Side-chain changes in a minibinder against a Leisingera NIPSNAP family protein

The target is a NIPSNAP family protein from Leisingera, or possibly one domain of it: MLYDLRTYRCRPGTMRRQLDFYAEQGFDAQRRHLGEPLFYGSVETGDVNSYVHLWQYRDAADRQTRRAALYKDPDWLEYRTRGAAFGYQTEQHNTLLRPAAFWTPPHQD

The starting design is an 83-residue minibinder: GEFQKAVDTALATAEAIREYRESLAKKGSKSADTLIKWDAKNDVLQDFRVMARDLEQKPEVRESVRRYVAEIDAISPGPPPWQ

The predicted pose of the binder on its target:
């Protein structure tokens, strides 16, 4: 399994607008190709004005295939184009992670 | 074969990222289309580095894999800036 932990920072005062925009115009497209995220939420302490989301893949080849398909989806491209124009997000980074041998991901239910 | 194809793709991707950085330094602006393409190219390099780490476990290809990773890092040493 390969995990992709993504952290996005917004200008102060814009995170709710960014998350509402994503919920309306980006989430369905991303979910359609990547499946359900393991977590998606905002930072409550520390580096506030950030939100974090975690995605799971079988391996790097699976991630490459599914993310390539995402970037061919016109709904996703429109979301990204509009997002760049709004300019709520100021920074983005991600970290690819491997689970420790002893760790099993929790079930959602 | 398939590994060489992945190496060729990673090298081309690293070169495209370097050209983008050089173009940005000249123009001083970015478009939404350019940022979208940048994210996709960064994905390719990240996935290649994960695959390369797995391949390094095989003694017969370890040195060749390390050489290609070093070549790619010399062209594009880090994640693209978003700001």
């Amino acid at each position: 399994m390969l995990y992709d932990l993504r952290t996005y920072r917004c200008r102060p005062g814009t995170m709710r607008r960014q998350l509402d925009f994503y919920a309306e115009q980006g989430f369905d497209a991303q979910r359609r190709h990547l499946g359900e995220p393991l977590f998606y939420g905002s930072v409550e302490t520390g580096d506030v004005n950030s939100y974090v989301h975690l995605w799971q893949y079988r391996d790097a080849a699976d991630r490459q295939t599914r993310r390539a398909a995402l970037y061919k989806d016109p709904d996703w491209l429109e979301y990204r184009t509009r997002g760049a124009a709004f300019g709520y997000q100021t920074e983005q980074h991600n970290t690819l992670l491997r689970p420790a041998a002893f760790w099993t991901p929790p079930h959602q239910d | 074969g398939e590994f060489q194809k992945a190496v060729d793709t990673a090298l081309a991707t690293a070169e495209a990222i370097r050209e983008y950085r050089e173009s940005l330094a000249k123009k001083g602006s970015k478009s939404a289309d350019t940022l979208i393409k940048w994210d996709a190219k960064n994905d390719v390099l990240q996935d290649f580095r994960v695959m390369a780490r797995d391949l390094e476990q095989k003694p017969e290809v370890r040195e060749s894999v390390r050489r290609y990773v070093a070549e790619i890092d010399a062209i594009s040493p880090g994640p693209p800036p978003w700001q």

The site on the target combines a helical surface (A60, A61, R63, Q64, R67, Y71, L77, R80, T81, A84) with strand residues (D4, R6, Q92, N94, L96) and a loop residue, R98. The binder lays its second helix across this arginine-rich patch. Toward one end, binder A32, I36, D39 and A40 meet the target around Y71, R80 and T81. In the middle, binder D43, Q46 and D47 face R63 and its neighbours, and further along, V50 and D54 reach the target's A60 and R98.

All structures and binding effects here are computed, so however plausible they look, they remain predictions without a measurement behind them. Each trial alters the reference, meaning the best design so far.

1. The first variant is D47S, and its predicted binding is stronger than that of the starting design. Binder D47, on the second helix, forms a salt bridge with the target's R63 and lies against A60 and Q64. Serine gives these up for a hydrogen bond to Q64, while binder A32 gains contact with R80 and binder D43 a hydrogen bond to Y71. My reading is that a small polar group fits here well enough to outweigh the lost charge pair. D47S is carried forward.

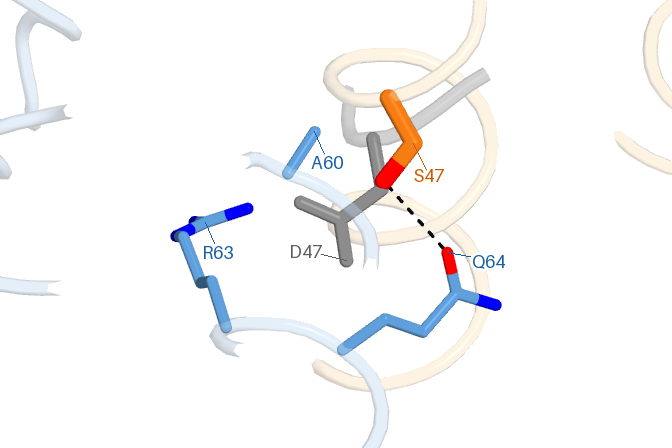
D47S beside the target's A60, R63 and Q64, with the old side chain in gray, the new one in orange and target residues in blue. Only one of the repeated predictions is pictured each time, with dashes for its possible hydrogen bonds; a bond that most other predictions lack is treated as absent in the text.

2. D43A on the binder sends predicted binding far below the reference. The aspartate sits mid-interface, pairing with the target's R63 and R67 and hydrogen-bonding to Y71. With alanine there is no reliable placement of the binder, so there are no new contacts to inspect. A methyl group probably leaves these polar target groups short of a partner. D43 stays.

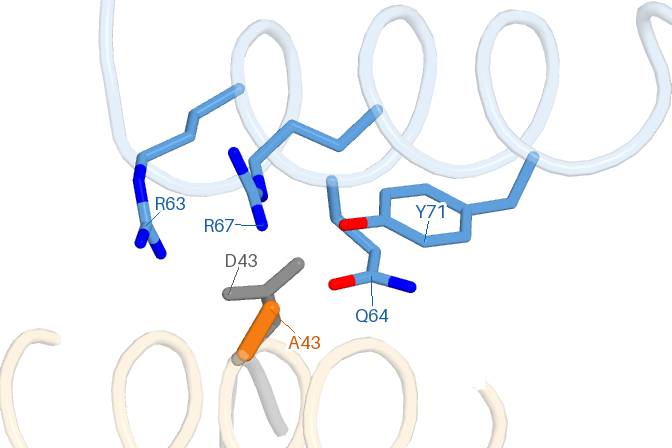
D43A with the target's R63, Q64, R67 and Y71.

3. Against the reference, K5A+A6F is predicted to bind far better. Both positions are on the binder's first helix, and neither original residue holds a contact with the target. Afterwards A5 only grazes the target's A61, and F6 still makes no lasting contact. The differences appear on the second helix: binder D43 adds a salt bridge to the target's R6 and a backbone hydrogen bond to R63, and binder S47 moves its hydrogen bond from Q64 to R63. Binder A32 and Q46 lose contact with R80 and L96, respectively. An indirect effect on how the binder sits seems likely, but neither change can be credited alone. Both are kept.

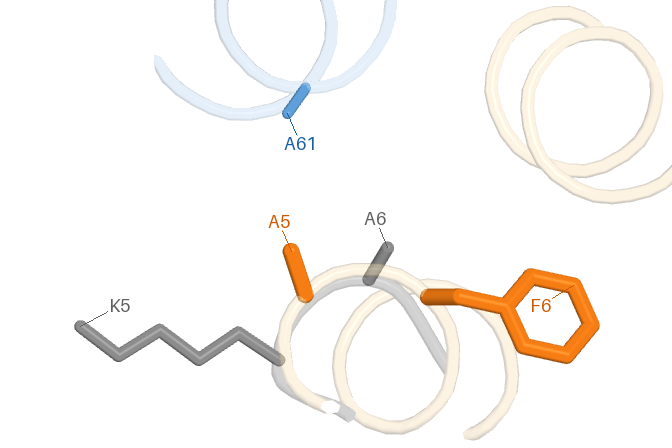
K5A+A6F near the target's A61, with the old binder laid onto the new pose.

4. Next comes V44S, whose modelled binding is stronger than that of the reference. Valine on the second helix merely rests against the target's Q64, whereas serine hydrogen-bonds to it, and binder D43 gains packing against Y71. A small hydroxyl is presumably a better neighbour for the glutamine amide than a branched hydrocarbon. V44S joins the reference.

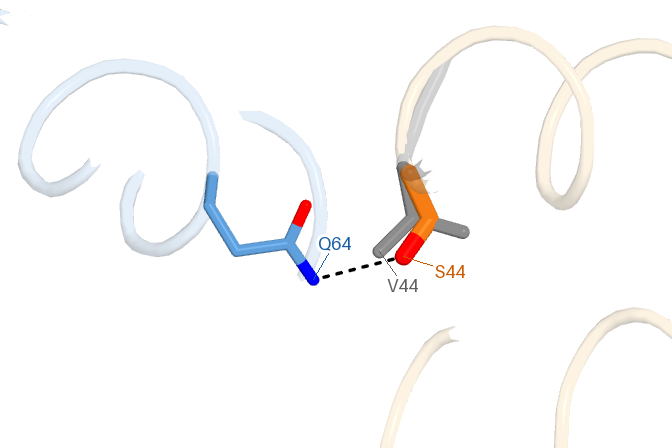
V44S beside the target's Q64.

5. With A32P+M51Y on the binder, predicted binding goes down. These positions lie toward opposite ends of the contact helix. Proline keeps alanine's contact with the target's T81 and adds A84, while tyrosine touches only A61, where methionine covers both A60 and A61. Binder D43 also stops packing against Y71. Proline may constrain the helix, or the rigid ring may follow the surface less well than methionine; the trial cannot separate them. Neither is kept.

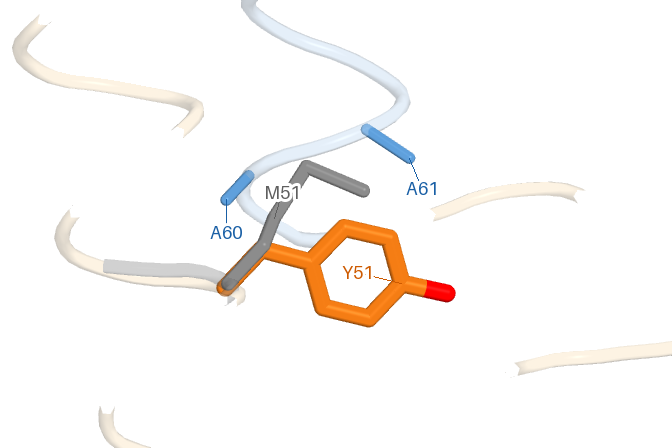
The M51Y change with the target's A60 and A61.

6. Compared with the reference, A32D+S47L is expected to bind far worse, and no convincing complex emerges. The first change puts a charge where alanine rests on the target's T81. The second replaces a serine that hydrogen-bonds to R63 and lies against Q64 with a larger, nonpolar side chain. Either could be costly, and both are dropped.

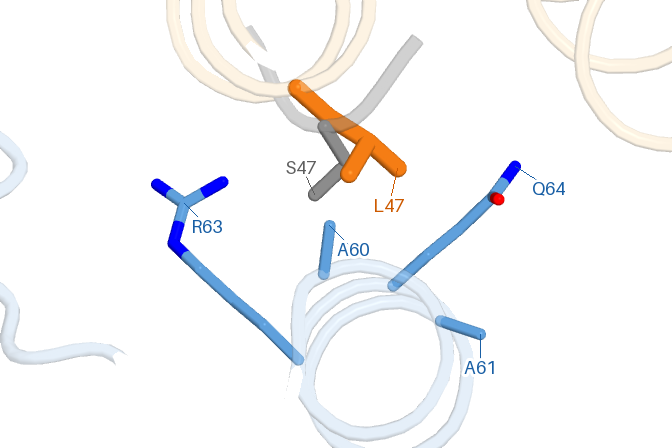
The S47L change with the target's A60, A61, R63 and Q64.

7. For D43S, computed binding is on par with that of the reference. Serine loses the salt bridges to the target's R6, R63 and R67 and the contacts with Y71, which binder I36 also leaves. It retains the backbone hydrogen bond to R63 and hydrogen-bonds to R67. It also removes a negative charge close to the target's D4, which may offset some of the loss. Taken with the alanine result, this suggests that a small polar group matters more here than the charge itself. The reference keeps D43.

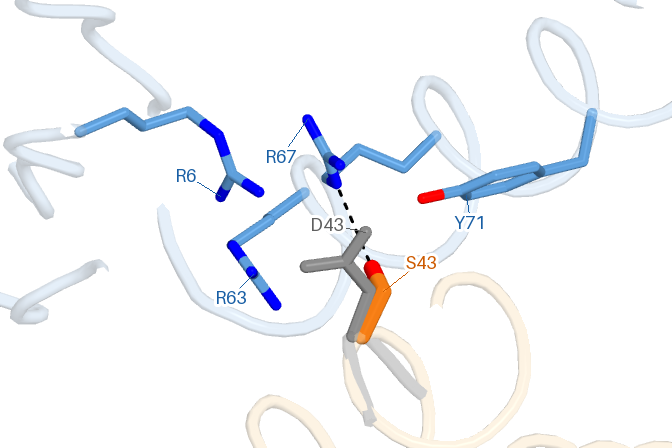
D43S with the target's R6, R63, R67 and Y71.

8. D43M on the binder brings a steep fall in predicted binding. Methionine keeps the backbone hydrogen bond to the target's R63 and lies against R67 and N94, but the salt bridges and the hydrogen bond to Y71 are gone. Binder S47 and F48 gain contact with A60 and Q64, while binder T9, A32 and D39 lose Q64, T81 and Y71, respectively. Nonpolar packing appears to be a poor substitute for a polar partner among these arginines. The change is discarded.

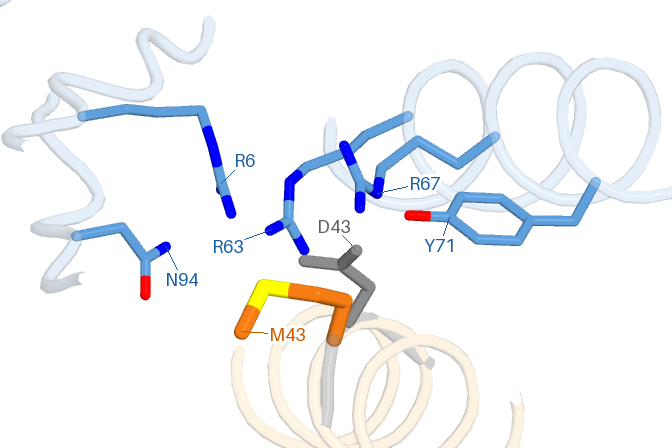
D43M with the target's R6, R63, R67, Y71 and N94.

9. Relative to the reference, D43W is predicted to bind worse. Tryptophan also keeps the backbone bond to the target's R63 and forfeits the salt bridges, spreading instead over Q64, R67, A68 and Y71. Binder D39 gains a hydrogen bond to Y71, while binder A40 loses contact with it. The broad ring may recover enough surface to explain a milder penalty than methionine's, but D43 remains.

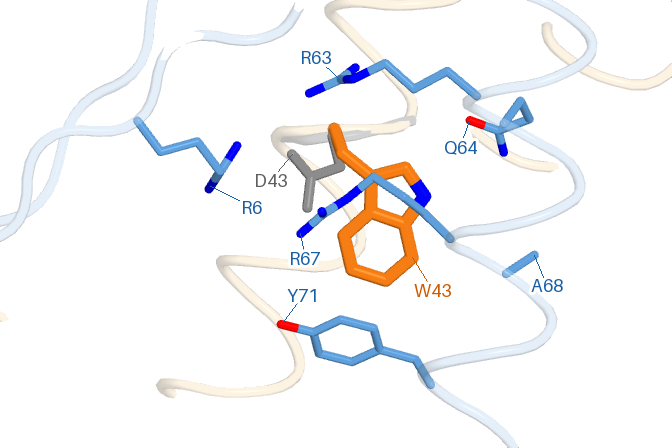
D43W with the target's R6, R63, Q64, R67, A68 and Y71.

10. The variant here is S44D, and its modelled binding is weaker than that of the reference. Serine's hydrogen bond to the target's Q64 gives way to a glancing contact, and binder D43 loses its packing on Y71. New contacts from binder L35, I36 and W82 to the target's A84, L77 and Q92 do not compensate. Although the site is rich in arginine, this carboxylate finds none to pair with, and a neutral hydroxyl seems to suit Q64 better. S44 stays.

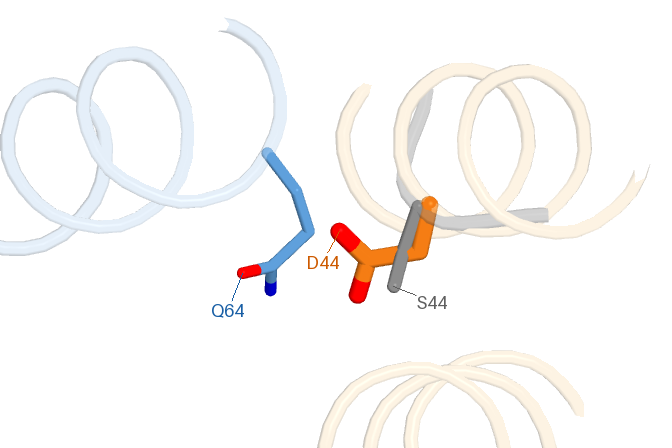
S44D beside the target's Q64.

11. With D54Y on the binder, predicted binding drops sharply. The aspartate, at the edge of the interface on the second helix, forms a salt bridge with the target's R98. The tyrosine variant cannot be placed with any confidence. The bulky ring may be poorly accommodated, but without a dependable structure that is a guess. The change is rejected.

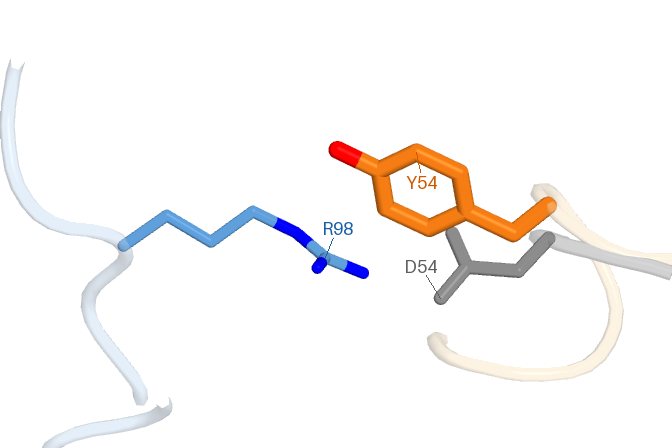
D54Y near the target's R98, with the variant laid onto the earlier design's pose.

12. Versus the reference, E22S is expected to bind about equally well. Neither glutamate nor serine at this first-helix position makes a sustained contact with the target, which fits the lack of effect. E22 is retained.

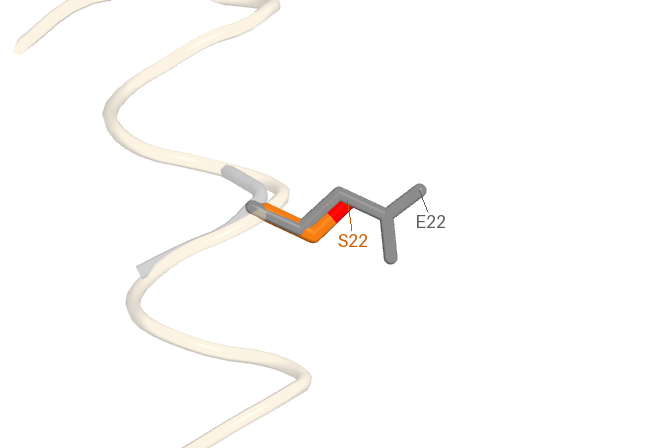
E22S, with no target residue close enough to be drawn.

13. The pair S44E+Q46H has a computed binding far weaker than that of the reference. Glutamate still hydrogen-bonds to the target's Q64. Histidine keeps glutamine's bond to N94 and adds contact with L96, but loses the bond to R63. Binder D43 also loses its hydrogen bond and packing with Y71, which now bonds to binder D39. The acid at 44, the missing link to R63, or both may be responsible; in any case, a bond to Q64 is not enough. Neither change is kept.

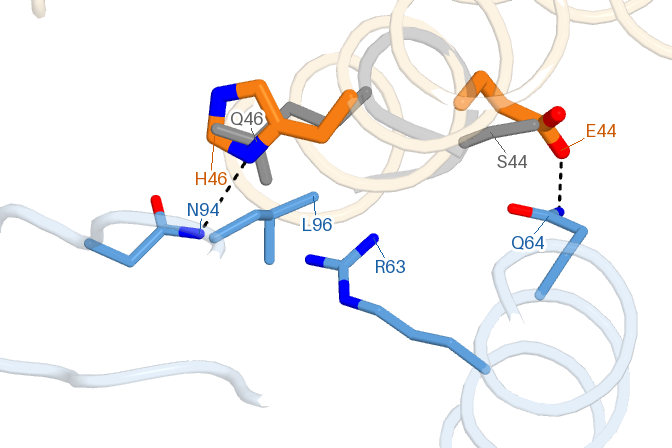
S44E+Q46H with the target's R63, Q64, N94 and L96.

14. L35N on the binder leaves predicted binding essentially flat. Leucine on the second helix only brushes the target's R80 and A84, and asparagine brushes R80 alone. So marginal a contact probably gains little from being hydrophobic. The reference keeps L35.

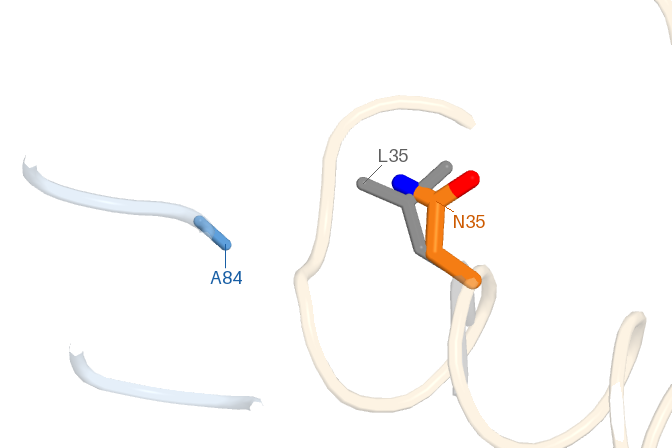
L35N near the target's A84.

15. Against the reference, S47Q is predicted to bind far worse. Glutamine loses serine's hydrogen bond to the target's R63, bonds to the backbone of A60, and presses against A60, R63 and Q64. Binder D39 and Q46 gain contacts with Q92 and N94, but binder I36 and D39 lose their packing on Y71, and T9 leaves Q64. I infer that the longer side chain shifts the helix on the target. That agrees with serine's advantage over aspartate and is compatible with the result for the pair containing leucine. S47 stays.

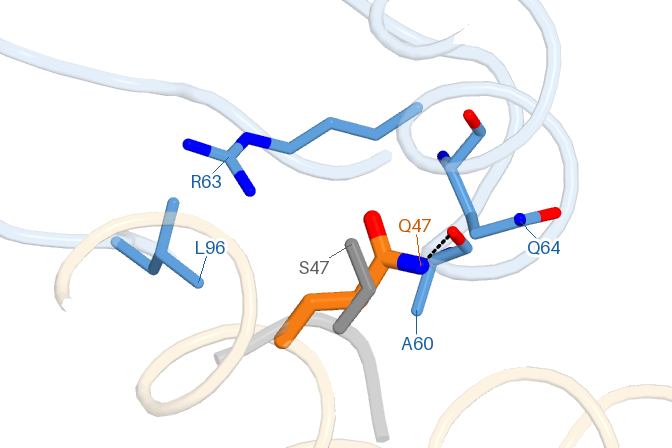
S47Q with the target's A60, R63, Q64 and L96.

16. For D54P, modelled binding is about level with that of the reference. Proline gives up the salt bridge to the target's R98 and makes no persistent contact in its place. That bridge therefore seems dispensable, and its loss alone is unlikely to explain the tyrosine result. D54 is retained.

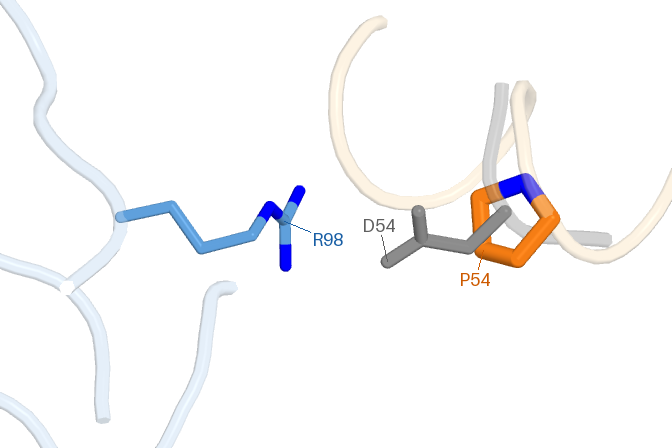
D54P near the target's R98.

The best design overall is the one from trial 4, carrying K5A+A6F+V44S+D47S. It is predicted to bind far better than the starting design, and its interface is modelled with confidence: GEFQAFVDTALATAEAIREYRESLAKKGSKSADTLIKWDAKNDSLQSFRVMARDLEQKPEVRESVRRYVAEIDAISPGPPPWQ

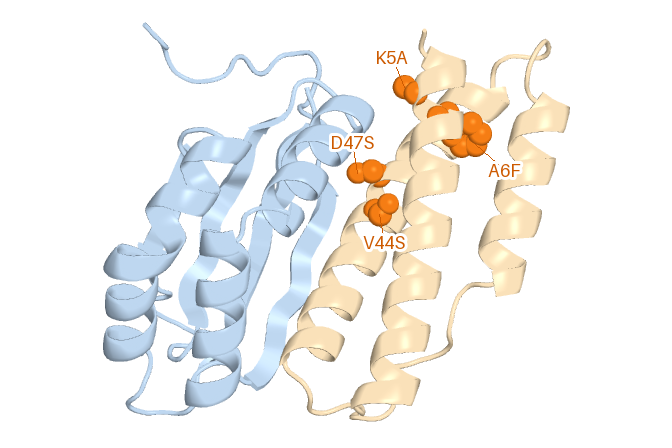
The whole final complex, with the target in pale blue, the binder in pale orange and the side chains that differ from the start as orange spheres.

For this target, the predictions favor a helix with compact polar side chains facing R63, Q64 and R67. Binder position 43 does best with aspartate or serine, and poorly with alanine, methionine or tryptophan. Serine is preferred at 44, where it bonds to Q64, and at 47, where it bonds to R63. Binder Q46 links the target's R63 and N94 and is worth keeping, though it was only changed as part of a pair.

Around this centre, binder I36, D39 and A40 gather on the target's Y71, with I36 and D39 also engaging R80. Binder A32 rests on T81, T9 on Q64, and V50 and M51 cover the A60 and A61 patch. These supporting positions were not tested singly. The first-helix pair A5 and F6 is favored despite making almost no direct contact, while positions 22 and 35 tolerate the changes tried, and 54 can do without its salt bridge. The predictions argue against a larger side chain at 47, an acid at 44, a nonpolar residue at 43 and tyrosine at 54, and against assuming that more charge or more contact surface means a better fit.